Nanobody variants against a putative pterin-4-alpha-carbinolamine dehydratase

The target was a putative bacterial pterin-4-alpha-carbinolamine dehydratase: MKRLSERAFEKLNNASKALKNNEVLEYLHQLDNWIIAKEGETSQLHKSYKFKNFIEALEFTNRIGAIAEEYNHHPAILTEWGKVEVRWWTHSVGGLHLNDFIMAEKSDGLLR

The starting nanobody, numbered sequentially along its chain, was: EVQLVESGGGLVQAGGSLRLSCVASGILFFLDLMAWYRQPPGNERDWVATILEDDALYADSVKGRFTVSRDNAKNTLYLQMNSLEPEDTATYYCWDQNREIWGQGTLVTVSS

The two are predicted to dock like this:
Amino acid sequence: MKRLSERAFEKLNNASKALKNNEVLEYLHQLDNWIIAKEGETSQLHKSYKFKNFIEALEFTNRIGAIAEEYNHHPAILTEWGKVEVRWWTHSVGGLHLNDFIMAEKSDGLLR
Amino acid sequence: EVQLVESGGGLVQAGGSLRLSCVASGILFFLDLMAWYRQPPGNERDWVATILEDDALYADSVKGRFTVSRDNAKNTLYLQMNSLEPEDTATYYCWDQNREIWGQGTLVTVSS
């Protein structure tokens, strides 16, 4: 399985499917401190980032928004004082897709 | 209050087997994303295996020899270790990735 850094964002179509758990594990192992959260039966990538204050949390939120717009793939974001929670998933497959892991890696890259 | 308690460690001769258990207490949900780590004497903690539901990923050093499994009815994670080698000597820890909780560890010593 190729590294996430070597994978390009994929165009979704009607044949796209949610990843199986073994695929999820392979990609998750390549990420730093992401977890699998569930909303009903839908698996989502989840990470909580900590910041010094609300302004820094908002700045990070806006950076996440910018990559979401660039790739036309949008997360759920919860911004609080000193904390941003980010969830990635692919609604059209009802779960996790390679694109979600790519966006998770790009999210971590925004801190560098 | 959530706690993870490992057991089943001990002294075993090379080529032998052990089964470790990790019992979760104070938890009302499934052990969906769990891992085993080990810390050899005087070294850093190394990843051993991760399980997501019924699918698992293993470190290359233990593939084919170790098997992780779980029993949700007992809130218990297992690590079956076969064909043990002296290099497997370490304190073994279970890790709840979603909650970021470590167990206290159980010592495995493999004599030649």

All structures and changes in binding described here were predicted by computation, and none was observed in an experiment.

1. The first variant, L57K with N98T, was predicted to bind far more weakly than the starting design. In the nanobody's CDR2, L57 had rested against the target's L25, E26 and H29, while N98 in CDR3 had touched the target's I35. The model could not place the variant reliably. A charged lysine may replace leucine's nonpolar surface poorly, but the two changes could not be judged separately.

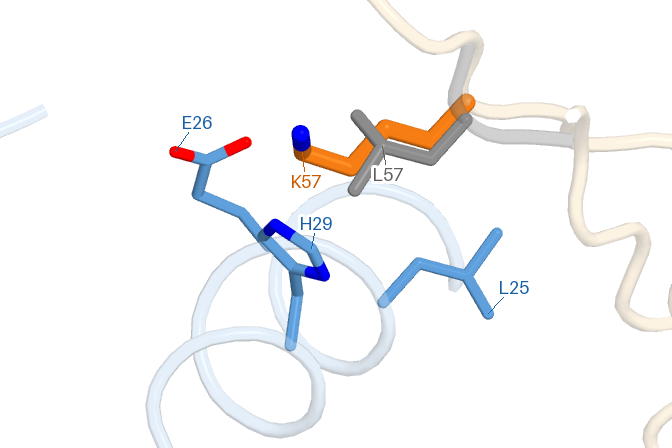
L57K near the target's L25, E26 and H29, with the old side chain in gray, the new one in orange and target residues in blue. Only one of the repeated predictions is pictured each time, with dashes for its possible hydrogen bonds; the text counts only contacts that most of the models share.

2. Next came A56P and L57F, a pair strongly disfavored by the calculation. The binder's A56 had only grazed the target's L25, and again no dependable complex emerged. Proline restricts the backbone and phenylalanine is bulkier than leucine, so either might have disturbed the fit of CDR2.

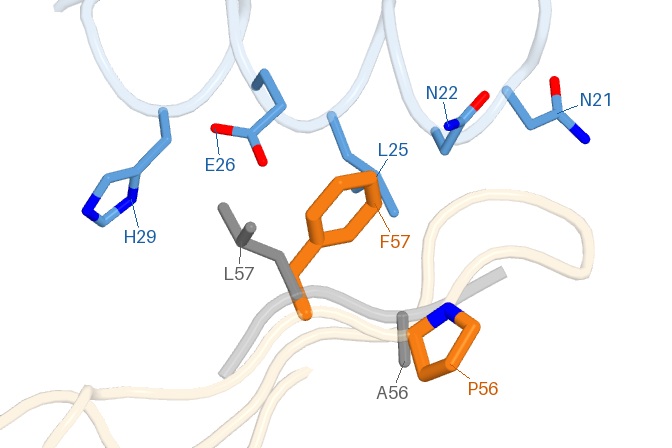
L57F and A56P laid onto the earlier design's pose, near the target's N21, N22, L25, E26 and H29.

3. With D55M and N98R, the nanobody was expected to be a much weaker binder. Its D55 had sat against the target's N21, and its N98 against I35. Both short, polar side chains became long ones, which may have been hard to accommodate, though the predicted arrangement was too uncertain to tell. The starting design remained the running best.

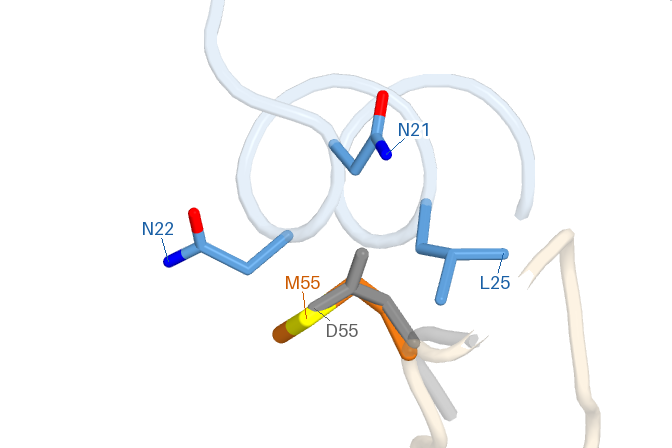
D55M beside the target's N21, N22 and L25.

4. Combining L33V in CDR1 with Q97N in CDR3 gave a better predicted binder. L33 had touched the target's L28, and valine reached both L28 and I36. Q97 had hydrogen-bonded to the backbone of the target's W34, whereas asparagine bonded to the backbones of both W34 and I36 and lay against I35. The binder's E100 also met I35, although E53 lost its salt bridge to K38 and L57 its contact with L25. The shorter amide plausibly fitted the backbone along this target strand better, but valine may have shared the credit. Both changes were kept in the running best.

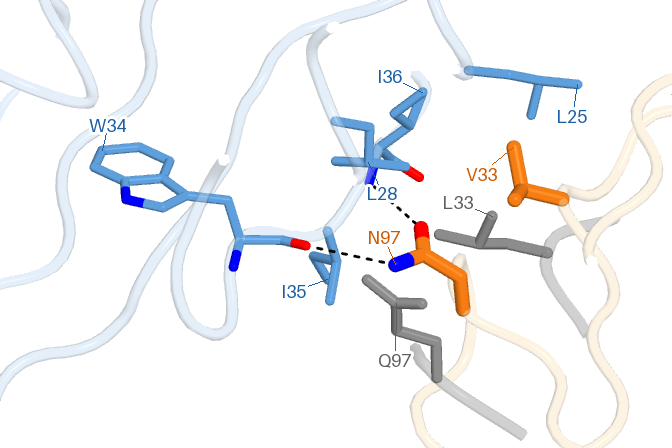
Q97N and L33V among the target's L25, L28, W34, I35 and I36.

5. Adding I51T and N98T was predicted to strengthen binding. At binder position 51, in CDR2, both residues merely brushed the target's L25. N98 by now lay against the target's I36 and hydrogen-bonded to its backbone, and threonine did the same, so the contacts did not explain the gain. Both changes were carried forward. N98T had also been in variant 1, which cast more suspicion on L57K there, although the background differed.

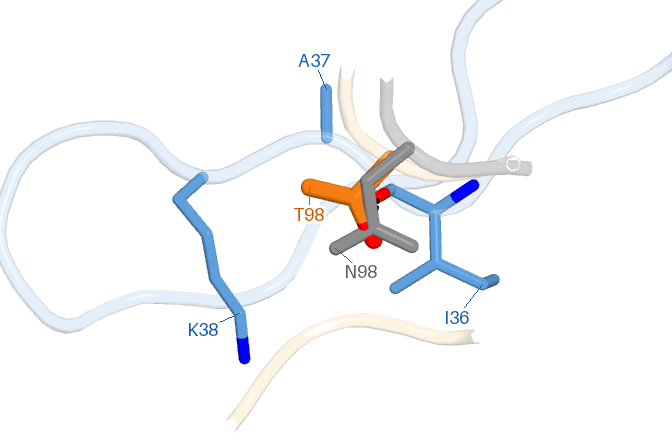
N98T beside the target's I36, A37 and K38.

6. The variant with L31G and R99K was predicted to bind more tightly. In CDR1, leucine and glycine alike made only glancing contact with the target's K38. In CDR3, neither arginine nor lysine held a lasting contact with the target. Glycine may have let its loop settle differently, but the contacts offered no clear reason. This became the running best.

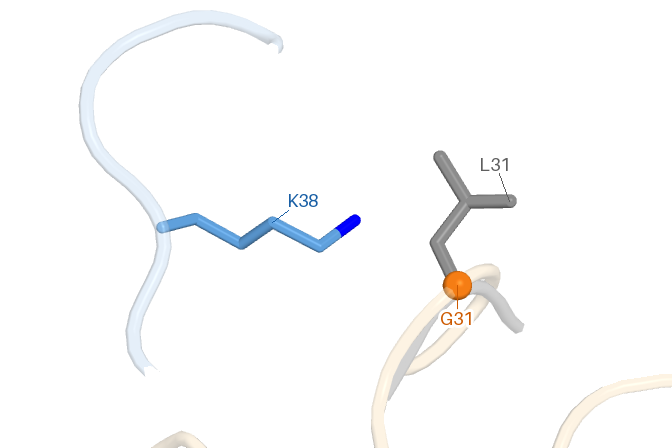
L31G near the target's K38.

7. Together, G31A and N97I made a far poorer predicted binder. Alanine lost the faint contact with the target's K38. Isoleucine still touched I35 but made neither of asparagine's hydrogen bonds to the W34 and I36 backbone, and the binder's T98 lost a contact it had by then made with A37. A hydrocarbon side chain cannot form hydrogen bonds, which probably accounted for part of the loss.

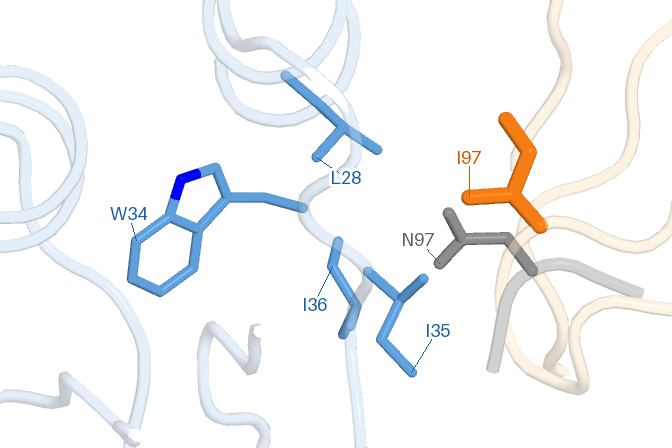
N97I with the target's L28, W34, I35 and I36.

8. The calculation strongly disfavored L52Y with T98D. The binder's L52 had nestled against N21, V24 and L25 on a target helix, and T98 had lain along I36 and A37. The variant had no trustworthy modelled placement. Tyrosine may have been too large for the helical patch, or aspartate's charge unsuited to its nonpolar neighbors.

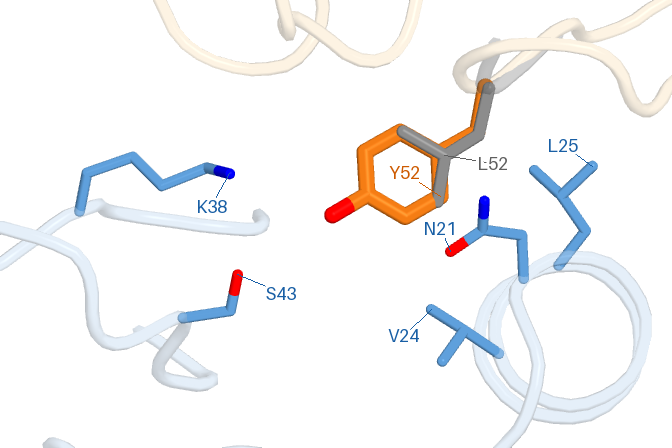
L52Y near the target's N21, V24, L25, K38 and S43.

9. Leucines at two binder positions, G31L and N97L, were predicted to weaken binding greatly. L31 found no stable partner. L97 touched the target's L28 as well as I35, but both backbone hydrogen bonds disappeared, and T98 no longer rested against I36 and A37. As in variant 7, nonpolar contact seemed a poor substitute for asparagine's bonds, though glycine was again replaced at the same time.

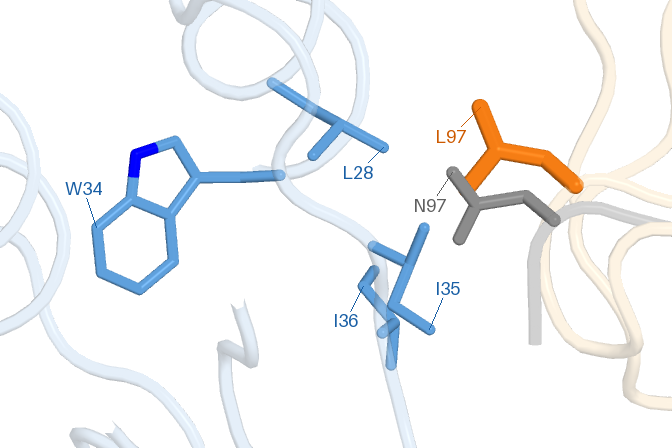
N97L with the target's L28, W34, I35 and I36.

10. Within CDR2, L52F and L57V produced what was expected to be a much weaker binder. Phenylalanine kept the target's N21 and L25 but lost V24. Valine touched L25 and E26, where leucine had reached E26 and H29, and the binder's T98 lost A37. Both replacements were hydrophobic, suggesting that shape mattered along this helix.

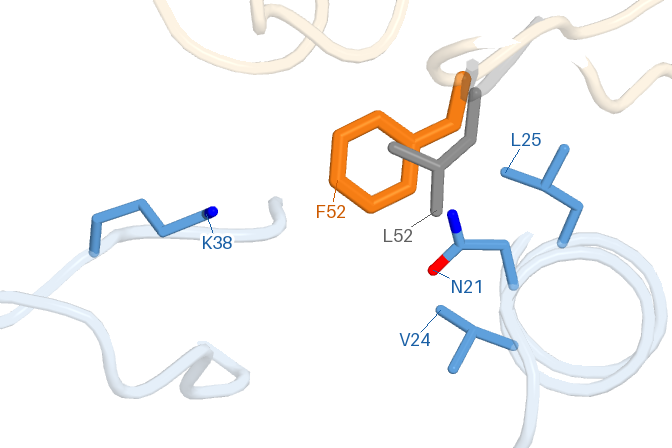
L52F near the target's N21, V24, L25 and K38.

11. The pair T50L and L57Q was predicted to bind more weakly. In CDR2, T50 had touched only the target's L25, and leucine added L28 and H29. Glutamine gave up H29, lay against L25 and E26, and formed hydrogen bonds to N22, including its backbone. The binder's V33 gained L25, while T98 lost A37. The added contacts did not explain the decline, although exposed hydrogen bonds often gain little over bonds to water.

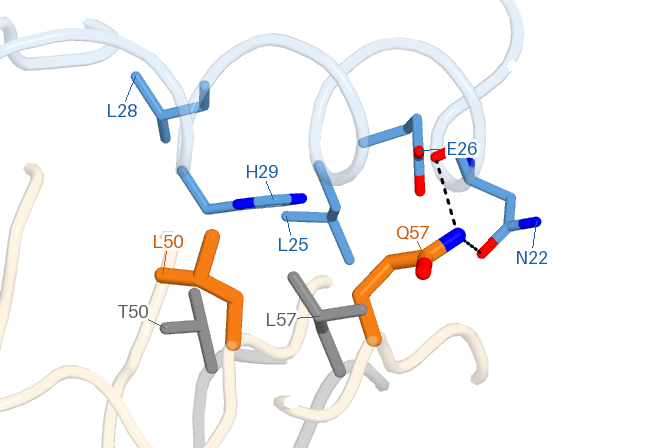
L57Q and T50L with the target's N22, L25, E26, L28 and H29.

12. Introducing L52I and A56V left predicted binding about the same. Isoleucine kept all of leucine's contacts with the target's N21, V24 and L25, and valine, like alanine, only skimmed L25. Position 52 apparently tolerated another aliphatic side chain of the same size. Neither change was adopted.

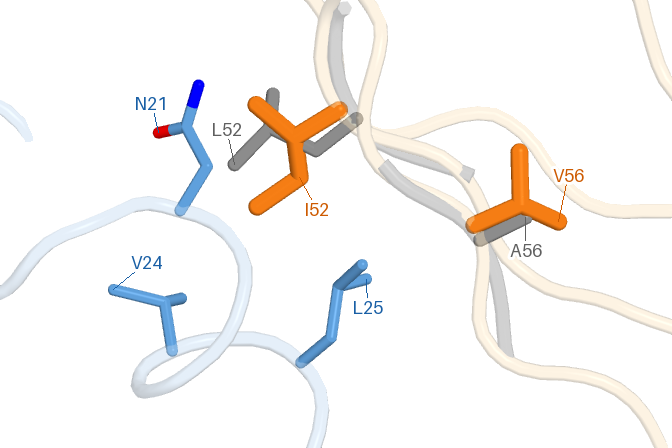
L52I and A56V beside the target's N21, V24 and L25.

13. Two glutamines in CDR3, N97Q and E100Q, yielded a much poorer predicted binder. Q97 kept the contact with the target's I35 and the hydrogen bond to I36, but missed W34. Q100 touched I35 as glutamate had. Elsewhere, the binder's L57 lost E26, and T98 no longer nestled against I36 and A37. As variant 4 had suggested, the longer amide seemed less able to make both bonds, though losing the charge at 100 may also have mattered.

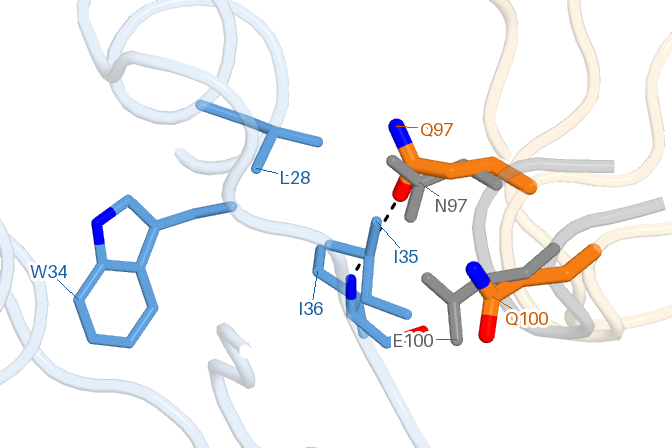
N97Q and E100Q with the target's L28, W34, I35 and I36.

14. N97M with E100L was predicted to weaken binding sharply. Methionine touched the target's L28 and gave up everything asparagine had done at W34, I35 and I36. L100 still met I35, but the binder's T98 lost its close fit against I36. The likeliest reading was that CDR3 had lost much of its hold on the strand.

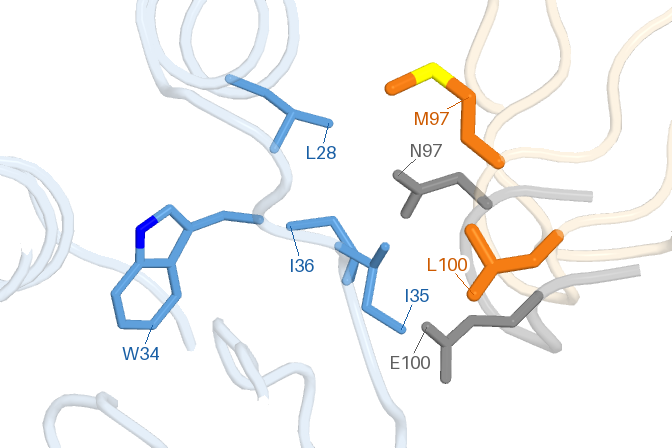
N97M and E100L with the target's L28, W34, I35 and I36.

15. The variant carrying G31R and N97F was expected to be a far weaker binder. Arginine formed a salt bridge with the target's E41 but also came close to the like charge of K38. Phenylalanine lay against L28 and H29 instead of the strand, and the binder's T50 gained contact and a hydrogen bond with H29. These additions apparently could not offset the missing backbone bonds, the possible repulsion, or both.

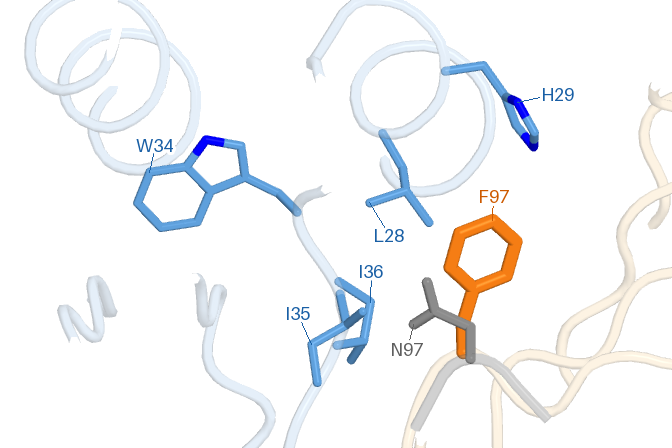
N97F with the target's L28, H29, W34, I35 and I36.

16. D55E and T98I were heavily disfavored by the calculation. Glutamate touched the target's N21 and N22, as aspartate did in the running best. Isoleucine kept threonine's contacts with I36 and A37 and the hydrogen bond to I36, which therefore probably came from the binder's main chain. The binder's V33 even recovered a contact with L28. Nothing in these contacts accounted for so large a drop.

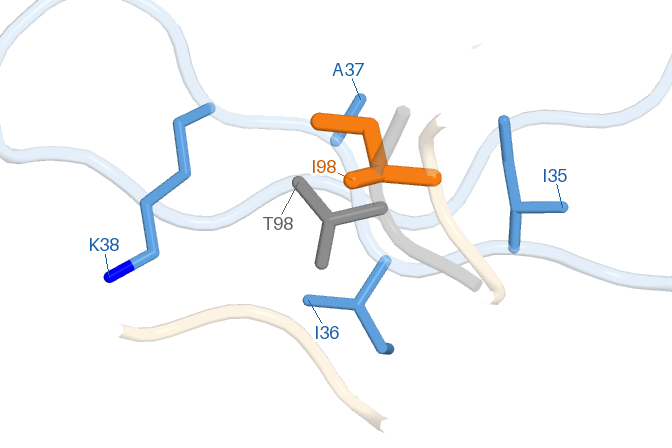
T98I along the target's I35, I36, A37 and K38.

17. With D55T and L57P in CDR2, the nanobody was predicted to bind much more weakly. Threonine preserved the contacts with the target's N21 and N22, but proline touched only L25, abandoning E26 and H29. The binder's V33 gained L25, while T98 slipped from its snug position against I36 and A37. Proline's short, rigid ring may have shifted how the whole nanobody sat, though the loss of aspartate could have contributed.

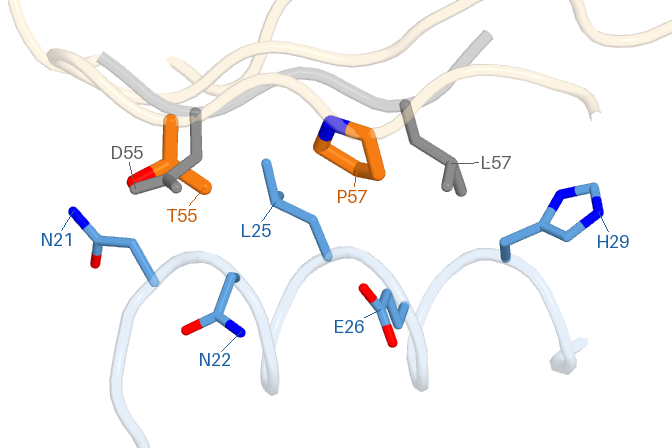
D55T and L57P with the target's N21, N22, L25, E26 and H29.

18. T98F paired with E100L was a far poorer predicted binder. Phenylalanine touched the target's A37 but lost both the contact and the backbone hydrogen bond with I36. L100 stayed against I35, and the binder's V33 picked up L28. The large ring may have kept CDR3 from lying close to the strand, although E100 was also replaced.

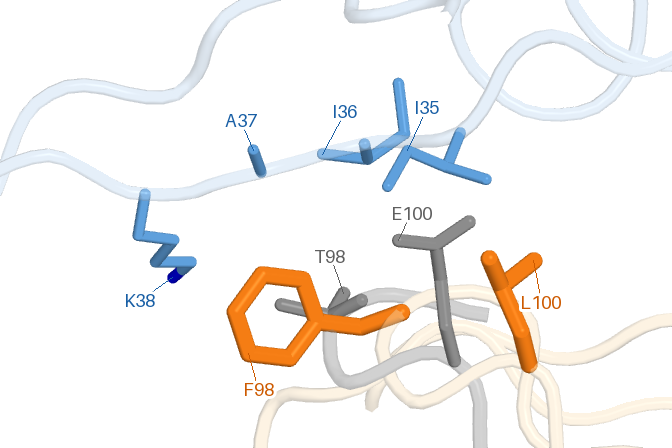
T98F and E100L along the target's I35, I36, A37 and K38.

The best design overall was variant 6, which carried L31G, L33V, I51T, Q97N, N98T and R99K. It had a confidently modelled interface and was predicted to bind far more tightly than the starting design.

Its sequence was: EVQLVESGGGLVQAGGSLRLSCVASGILFFGDVMAWYRQPPGNERDWVATTLEDDALYADSVKGRFTVSRDNAKNTLYLQMNSLEPEDTATYYCWDNTKEIWGQGTLVTVSS

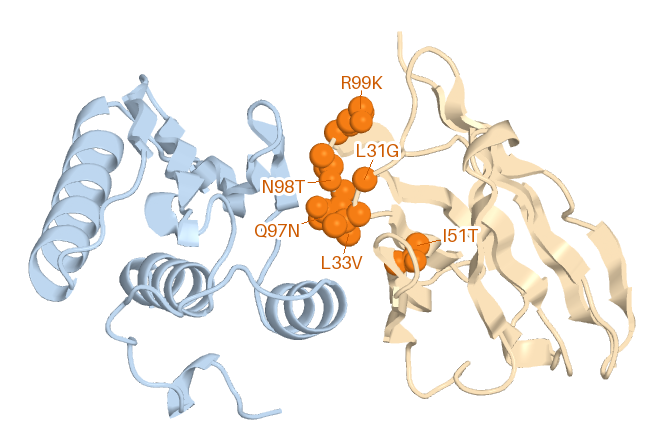
The whole final complex, with the target in pale blue, the binder in pale orange and the side chains that differ from the start as orange spheres.

The predictions favored a binder that held two neighboring parts of this target, although every change came in a pair, so preferences at single positions remained inferences. Along the target's W34 to A37, they favored a short amide at binder position 97, where asparagine bonded to the backbone of both W34 and I36. Beside it they favored a small, polar threonine at 98, lying against I36 and A37, with V33 against I36 and E100 against I35.

On the target helix spanning N21 to H29, the predictions favored medium-sized aliphatic side chains: leucine or isoleucine at 52 against N21, V24 and L25, and leucine at 57 against E26 and H29. The binder's T50 and framework W47 added contacts with L25 and H29, while E53 hydrogen-bonded to N21 and D55 met N21 and N22. At the margin, the favored design had glycine at 31.

The calculation disfavored variants with hydrophobic or longer side chains at 97, aromatic rings at 52, or aspartate, isoleucine or phenylalanine at 98, as well as every tested variant that replaced G31, D55, L57 or E100. Extra contacts elsewhere never rescued predicted binding once the paired hydrogen bonds to the target's backbone were gone.